# Substitutions in a nanobody against a nuclear transport factor 2 family protein

The target is a nuclear transport factor 2 family protein from Cytophagales.

Target sequence: MKLLLLVATTTLLSLLARPARAQNPTPEQLVQQQVDGWNAHDAAAFAAPYADTTALYIYPNQVLKRFKTHDDLQAYYASLFKANPRLHCEVANKMVLKNTVILHEKITGLANRPDSQSLVIYRVEQGKIVSVRFVLD

Starting nanobody, numbered sequentially along the chain: QVQLVESGGGLVQAGGSLRLSCAASGSIEFIYYMGWYRQAPGKERELVAAITRFSRSRYYADSVKGRFTISRDNAKNTVYLQMNSLKPEDTAVYYCAADDLQEFSDYWGQGTQVTVSS

Predicted complex (target, then binder):
Amino acid sequence: MKLLLLVATTTLLSLLARPARAQNPTPEQLVQQQVDGWNAHDAAAFAAPYADTTALYIYPNQVLKRFKTHDDLQAYYASLFKANPRLHCEVANKMVLKNTVILHEKITGLANRPDSQSLVIYRVEQGKIVSVRFVLD
Amino acid sequence: QVQLVESGGGLVQAGGSLRLSCAASGSIEFIYYMGWYRQAPGKERELVAAITRFSRSRYYADSVKGRFTISRDNAKNTVYLQMNSLKPEDTAVYYCAADDLQEFSDYWGQGTQVTVSS
Repeated sequence: MKLLLLVATTTLLSLLARPARAQNPTPEQLVQQQVDGWNAHDAAAFAAPYADTTALYIYPNQVLKRFKTHDDLQAYYASLFKANPRLHCEVANKMVLKNTVILHEKITGLANRPDSQSLVIYRVEQGKIVSVRFVLD
Repeated sequence: QVQLVESGGGLVQAGGSLRLSCAASGSIEFIYYMGWYRQAPGKERELVAAITRFSRSRYYADSVKGRFTISRDNAKNTVYLQMNSLKPEDTAVYYCAADDLQEFSDYWGQGTQVTVSS
């Protein structure tokens, strides 16, 4: 009885611990992954939720940067993190509507610049972030 | 390729006023922050004041709050620093600076000397 229950409990816990069928992360989870990567100064973790081609804009549609490859995006943010060892993003508020995530971001630790804040609009398509729009203060 | 040209520095007695100007030219469409830094002999360069592209936010160092005012004329691509109630401690070379949102480097002017005598 006790040994059978321990085996059944262990087997049941193992089944519960097994990953479910592959699920696409939600848009909110994808955006949180890159915030966590930013705060860890980990360019690979930051870049992971981004599409192979991603564009950054100053709201509404002024193109700031178009990345031709995922490696270009990762290298761009690797350079940012290296130049700014105290870089930190605080998420003051978040809104989610389907494939759109909007963060109120407060950025600290930029070298030779005051702290800043913006609203940042993320678009998710096919399980990846495809564009970012900065509403600058 | 952004060029910043400062003007308005000089010699002034304590309690006096100066107005610095910084005109920006070139590829300025990605310049967001413009501001003023200063460096006194033997000291590190410090941020004095900064202003955002649409003049919605201004920053001032604690040492200059209430005495200095930053403003921006986007039609002329020029940033101004009105310096009132000047003190000998304000003596420094003042540099105009602008950021480039596409790159992680700043643009700097050549600097203008401000000297405040007792």

Every structure and every effect on binding described here is a computational prediction, not a measurement.

## T52->G/F104->M

The nanobody substitutions T52->G/F104->M are predicted to impair binding. In the starting design, T52 in CDR2 hydrogen-bonds to the backbone of the target's terminal D137, and F104 in CDR3 rests against the target's helical Y76 and L80. Glycine removes the hydroxyl and methionine the aromatic ring. Either loss could matter, but the candidate cannot be placed reliably on the target.

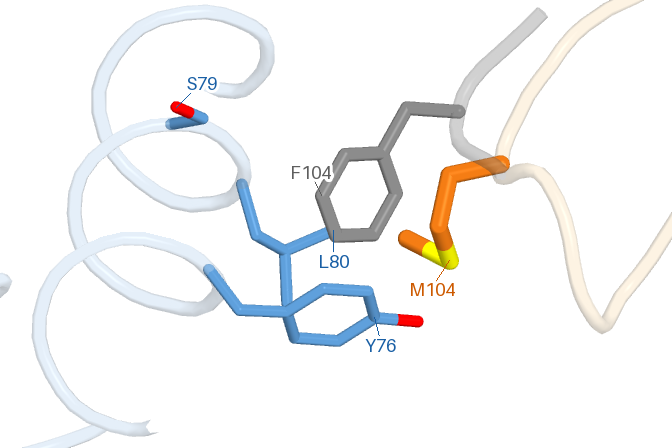
F104->M is shown with target Y76, S79 and L80, with the old side chain in gray, the new one in orange and target residues in blue. Each close-up shows one of several predicted models, with close polar atoms joined by dashes; only those that persist from model to model count as bonds in the text.

## Y32->V/D99->E/Q102->Y

With Y32->V/D99->E/Q102->Y, predicted affinity is far lower than at the start. Originally, Y32 in CDR1 lies against target L136 and bonds to the backbone of target D137. In CDR3, D99 forms a salt bridge with target R113, and Q102 bonds to the backbone of target L64. Valine lacks the hydroxyl, glutamate moves the charge outward, and tyrosine replaces an amide with a bulky ring. The resulting pose is too uncertain to show which matters.

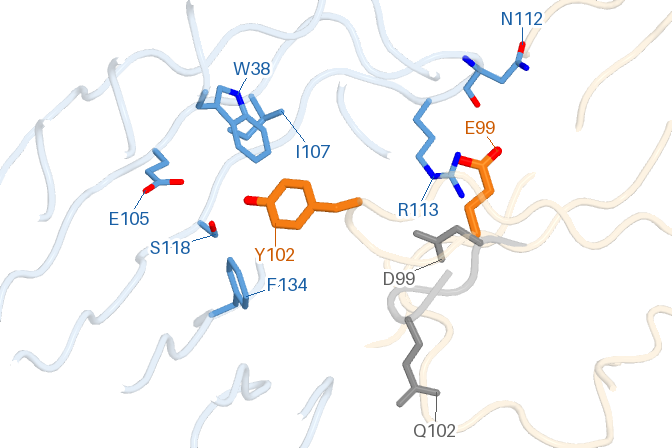
Q102->Y and D99->E are laid onto the earlier design's pose, with target residues including N112, R113 and F134.

## R53->T/D99->Q/D106->V

R53->T/D99->Q/D106->V ranks about level with the starting design and is not kept. Both salt bridges to target R113 disappear, although Q99 still lies against it and V106 grazes it. In CDR2, position 53 loses its hydrogen bond to target Q62, while binder S55 gains one to target D137. The salt bridges therefore seem dispensable here, unless the new contact offsets their loss.

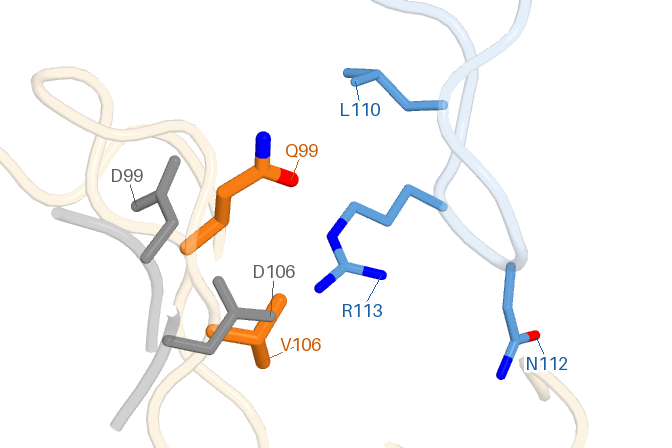
D99->Q and D106->V appear with target L110, N112 and R113.

## D99->P/F104->I/D106->S

The candidate carrying D99->P/F104->I/D106->S ranks worse than the start. It removes both acids that pair with target R113 and the ring that meets target Y76 and L80, and it has no dependable pose. Because the previous candidate tolerates losing both charges, proline's backbone constraint and the missing ring are the likelier causes.

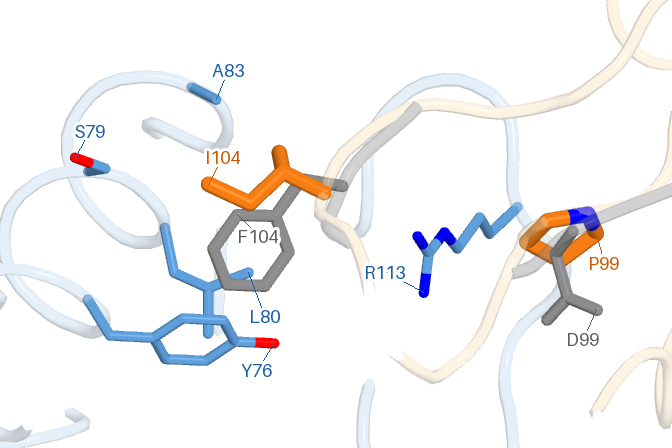
F104->I and D99->P are drawn with target Y76, S79, L80, A83 and R113.

## Y32->A/R56->G

Y32->A/R56->G is predicted to improve binding greatly and becomes the best design so far. A32 only brushes target L136 and D137, which the tyrosine engaged directly, and G56 gives up the arginine's contact with target D137. In exchange, binder F54 forms a backbone-to-backbone hydrogen bond with that aspartate, and binder S55 bonds to it too. Removing bulk may let CDR2 settle around the target's terminus, though neither substitution can be credited separately.

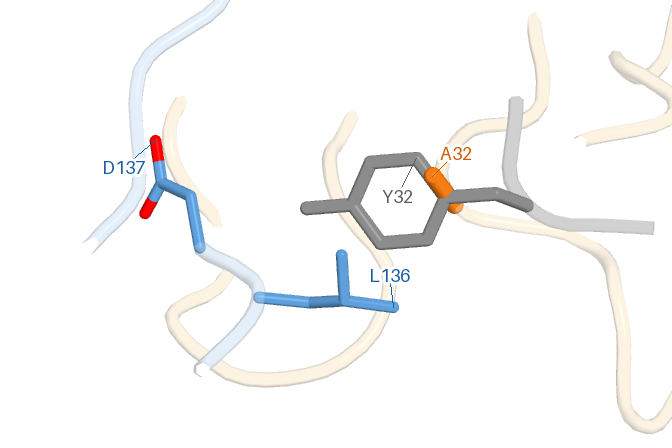
Y32->A is shown beside target L136 and D137.

## F30->H/A32->P/Y33->H

Against this new best design, F30->H/A32->P/Y33->H in CDR1 ranks far worse. F30 lies against target Q62 and L64, whereas H30 merely skims that strand. P32 stays as peripheral as alanine, and H33 keeps the contact with target P114. A more polar ring may suit the target leucine poorly, and proline may strain the loop. A restored salt bridge between binder D99 and target R113 does not rescue the candidate.

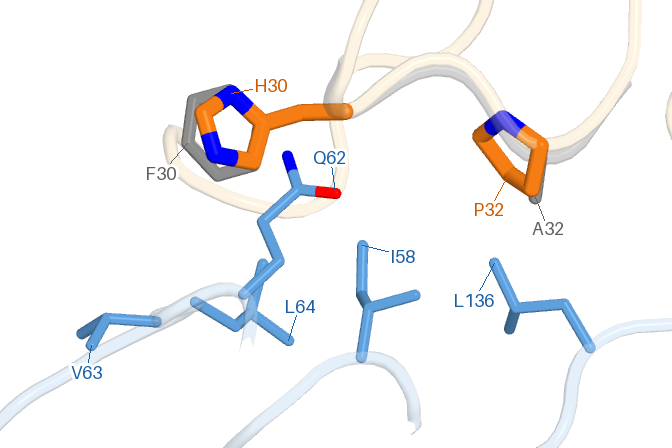
F30->H and A32->P appear with target I58, Q62, V63, L64 and L136.

## F30->Y/F54->R

F30->Y/F54->R leaves predicted affinity essentially unchanged and is not carried forward. Y30 retains the contacts with target Q62 and L64 and adds a hydrogen bond to the backbone of target V63. R54 still leans on target L136, plausibly through its aliphatic stem, but loses the backbone bond to target D137. Binder L101 also loses contact with target I58 and L136, so gains and losses may cancel.

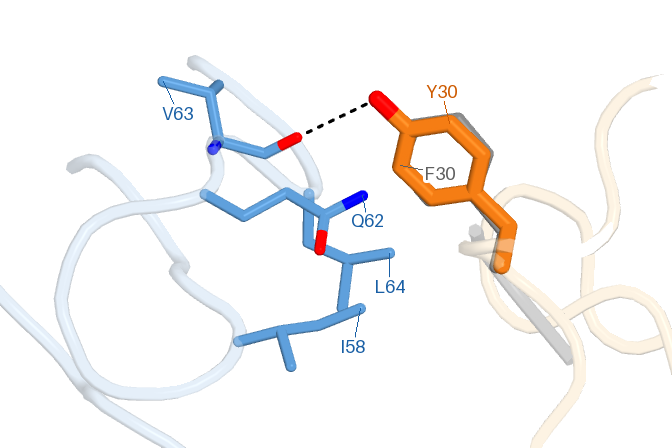
F30->Y is drawn with target I58, Q62, V63 and L64.

## S55->D/Y59->W/E103->R

S55->D/Y59->W/E103->R is predicted to impair binding severely. S55 hydrogen-bonds to target D137, but D55 sits against target Q117 instead, possibly repelled by the acidic terminus. W59 preserves contact with target P114, while R103 loses the glutamate's faint contact with target K65, now a like charge. Binder Y37, L47 and T52 also lose interactions, suggesting a wider displacement.

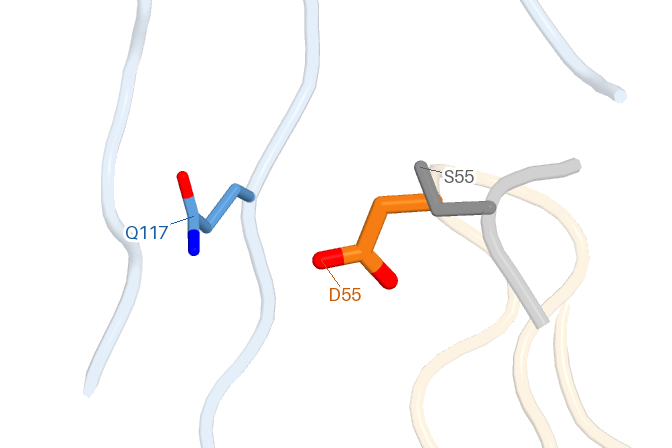
S55->D is shown with target Q117, with the old binder laid onto the new pose.

## A50->V/E103->R/F104->Y

Predicted affinity is also far lower with A50->V/E103->R/F104->Y. V50 meets target P114 as alanine does, and R103 again finds no stable partner. Y104 keeps the phenylalanine's contact with target L80 but loses target Y76, so the added hydroxyl may fit the helix poorly. The charge reversal at 103, shared with the previous candidate, is another possible cause.

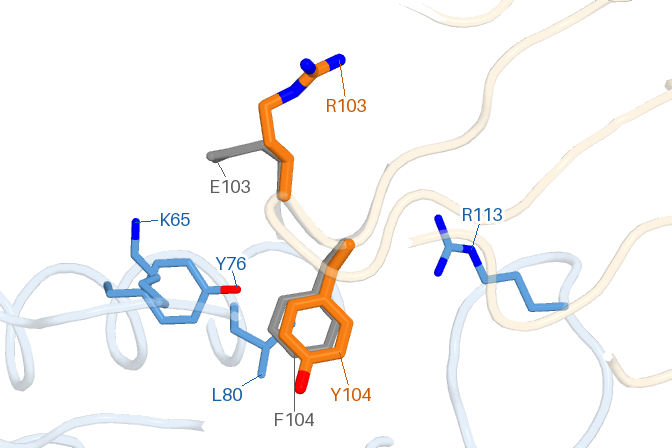
F104->Y and E103->R appear with target K65, Y76, L80 and R113.

## F30->Y/L101->F

F30->Y/L101->F ranks about the same as the best design so far, which is retained. Y30 again bonds to the backbone of target V63. In CDR3, L101 touches a hydrophobic patch formed by target I58, L64 and L136, and the larger F101 also reaches target F134. These added contacts look favorable and do not explain the unchanged ranking.

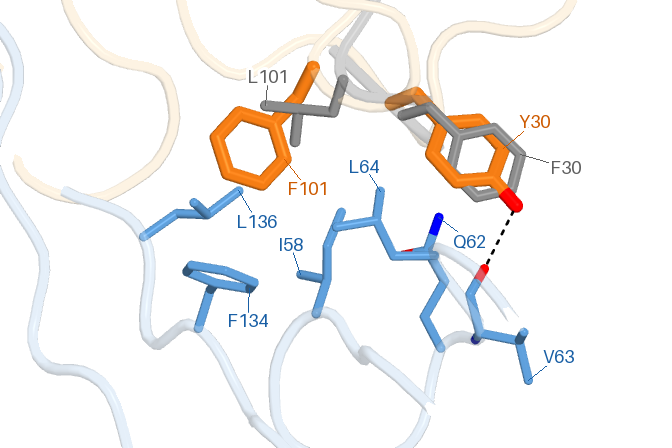
L101->F and F30->Y are drawn with target residues including V63, L64, F134 and L136.

## F30->Y/F54->L

The pair F30->Y/F54->L lowers predicted affinity. Y30 behaves as before, and L54 stays against target L136 while losing the backbone bond to target D137. Binder Q102 also loses its bond to the backbone of target L64. This candidate differs from the neutral F30->Y/F54->R only at 54, so leucine appears less suitable there than arginine, and hydrophobicity alone seems insufficient.

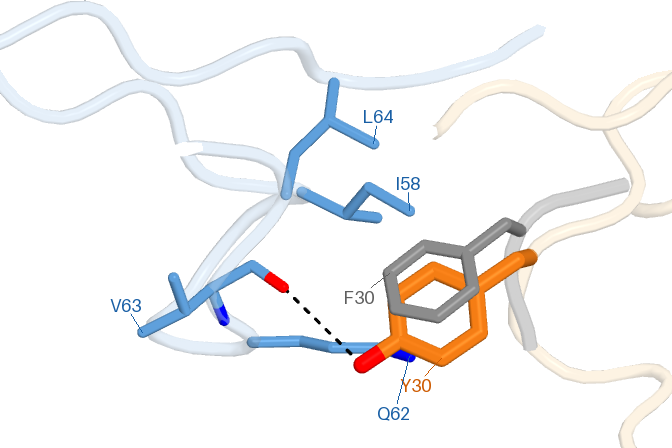
F30->Y appears beside target I58, Q62, V63 and L64.

## F54->D/S57->T/L101->I

F54->D/S57->T/L101->I ranks far worse than the best design so far. Before substitution, F54 contacts target L136 and D137, S57 bonds to target D137, and L101 covers the hydrophobic patch. The new pose is unreliable, so any explanation is tentative: D54 would bring negative charge near the acidic terminus, and the beta-branched threonine and isoleucine may fit awkwardly.

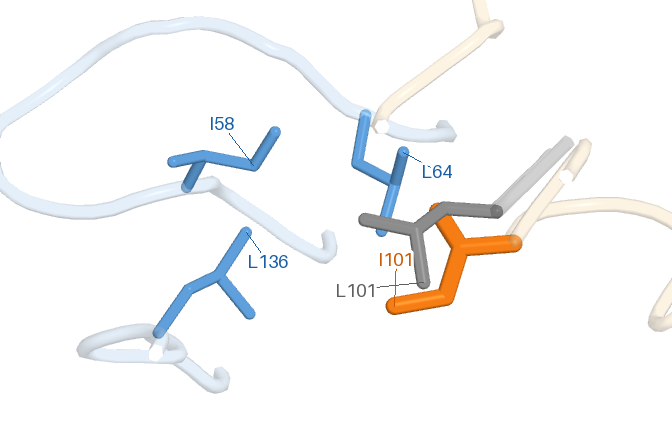
L101->I is shown with target I58, L64 and L136.

## F30->Y/S57->A

F30->Y/S57->A is predicted to impair binding. Y30 makes its usual bond to target V63, but A57 lacks the serine hydroxyl that bonds to target D137 and hardly reaches that residue. Since Y30 also occurs in two neutral candidates, the lost hydrogen bond is the more plausible cause, although S57->A is not tested alone.

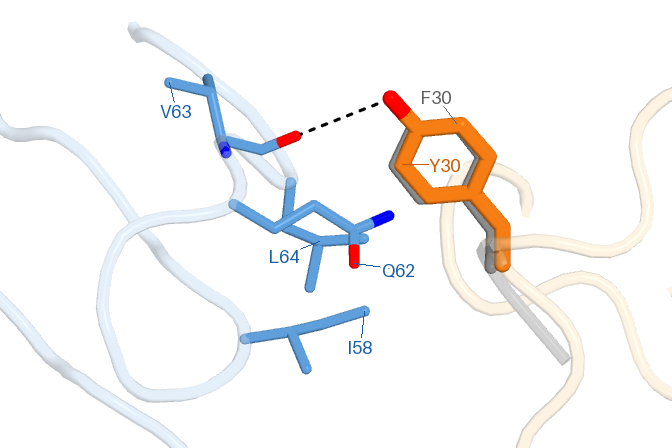
F30->Y is displayed with target I58, Q62, V63 and L64.

## E29->V/R53->L/D99->Y

With E29->V/R53->L/D99->Y, predicted affinity is higher, and these substitutions join A32 and G56 in the best design so far. In the parent design, E29 and D99 make only glancing contacts. V29 now rests on target Q62 and Y99 on target R113, while L53, like the arginine, scarcely meets target D137. Trading underused charges for closer packing may explain the gain, as aromatic rings pair well with arginine, but the individual contributions are unresolved.

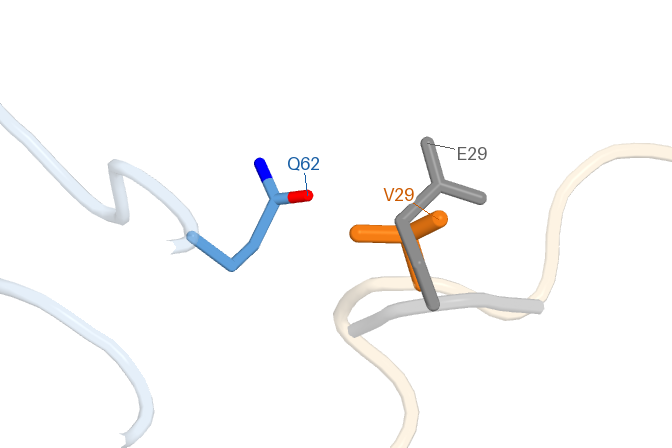
E29->V is shown next to target Q62.

## Y99->I/F104->I

On this background, Y99->I/F104->I ranks far worse. It removes the rings that meet target R113 and the target's helical Y76 and L80, and no trustworthy pose results. Isoleucine is hydrophobic but offers no flat face, which these surfaces may prefer. Every candidate replacing F104 has ranked worse, though always with other substitutions present.

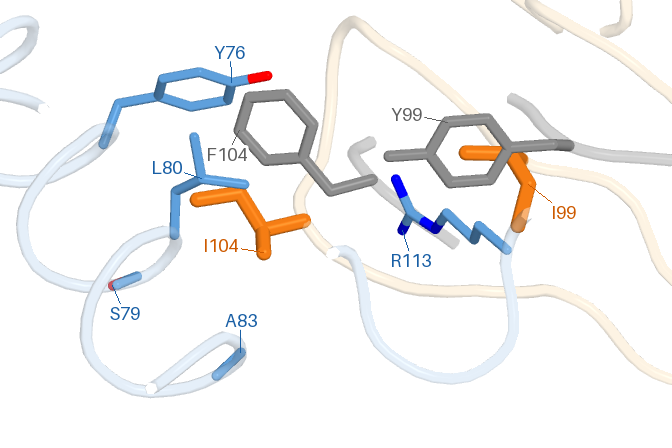
F104->I and Y99->I appear with target Y76, S79, L80, A83 and R113.

## F54->R/L101->F

F54->R/L101->F is predicted to improve binding and is carried forward. R54 keeps contact with target L136 but loses target I58. Position 101 gives up a backbone bond to target Y76, while its new ring extends from target L136 to L64 and F134. Binder Y33 and T52 gain hydrogen bonds to target R113 and D137, respectively. Broader hydrophobic coverage and these bonds may account for the gain. Each substitution appeared earlier in a neutral candidate with F30->Y, so their value may depend on each other or on the surrounding sequence.

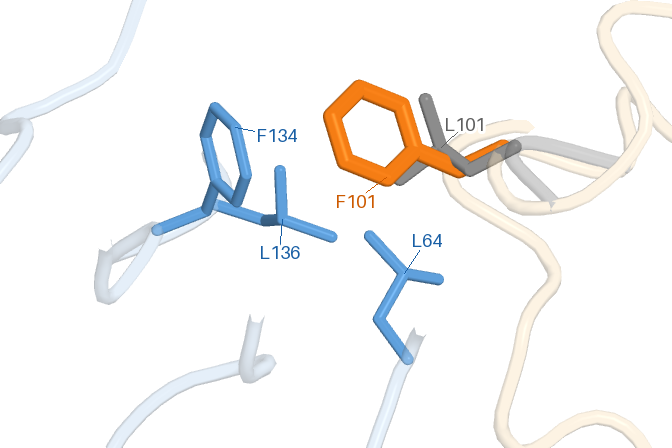
L101->F is drawn with target L64, F134 and L136.

## Y33->I/Y59->F

Relative to the updated design, Y33->I/Y59->F gives far lower predicted affinity. I33 still touches target P114 but cannot reproduce the tyrosine's hydrogen bond to target R113. F59 leaves target P114 and only brushes target D115. The binder's framework residues R45 and L47 also lose contacts with this loop, suggesting that one or both tyrosines help hold it against the nanobody.

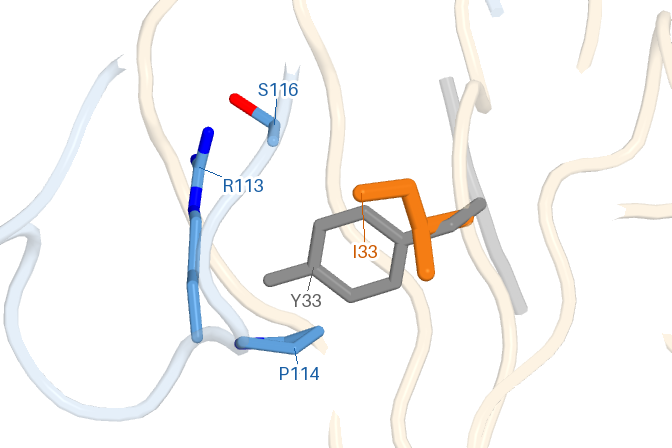
Y33->I appears with target R113, P114 and S116.

## The final design and what the target favors

The best design overall carries E29->V/Y32->A/R53->L/F54->R/R56->G/D99->Y/L101->F. It ranks far better than the start, and its interface is predicted with confidence.

Final sequence: QVQLVESGGGLVQAGGSLRLSCAASGSIVFIAYMGWYRQAPGKERELVAAITLRSGSRYYADSVKGRFTISRDNAKNTVYLQMNSLKPEDTAVYYCAAYDFQEFSDYWGQGTQVTVSS

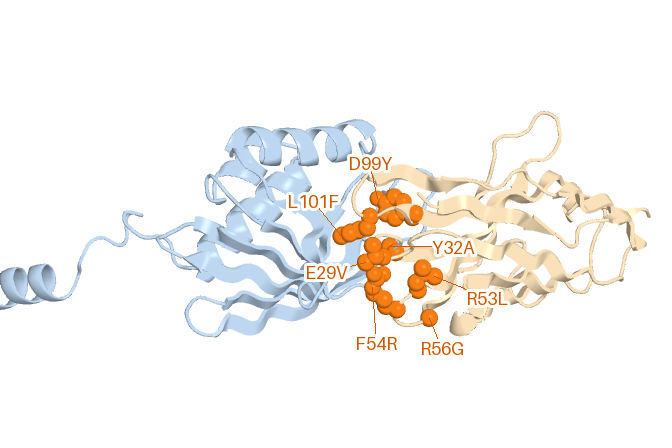
The whole final complex shows the target in pale blue and the binder in pale orange, with side chains that differ from the start as orange spheres.

Around the target's terminal D137, the predictions favor small hydrogen-bonding side chains at binder T52, S55 and S57, together with reduced bulk at 32 and 56. Candidates with aspartate at binder 54 or 55 fare poorly, whereas phenylalanine or arginine at 54 suits target L136.

On the target's hydrophobic surfaces, they favor phenylalanine: binder F30 against target I58 and L64, F101 against target L64, F134 and L136, and F104 against target Y76 and L80. Binder V29 and the hydrogen-bonding Q102 complete this region. Tyrosine appears tolerated at 30, without evident benefit.

At the target loop from N112 to P114, they favor binder Y33, Y59 and Y99, supported by framework Y37, R45 and L47 and the D106 salt bridge. The predictions argue against replacing the interface's aromatic rings with aliphatic side chains, removing the binder's S57 hydroxyl, or placing arginine at 103. Because substitutions were tested in groups, each of these preferences remains an inference.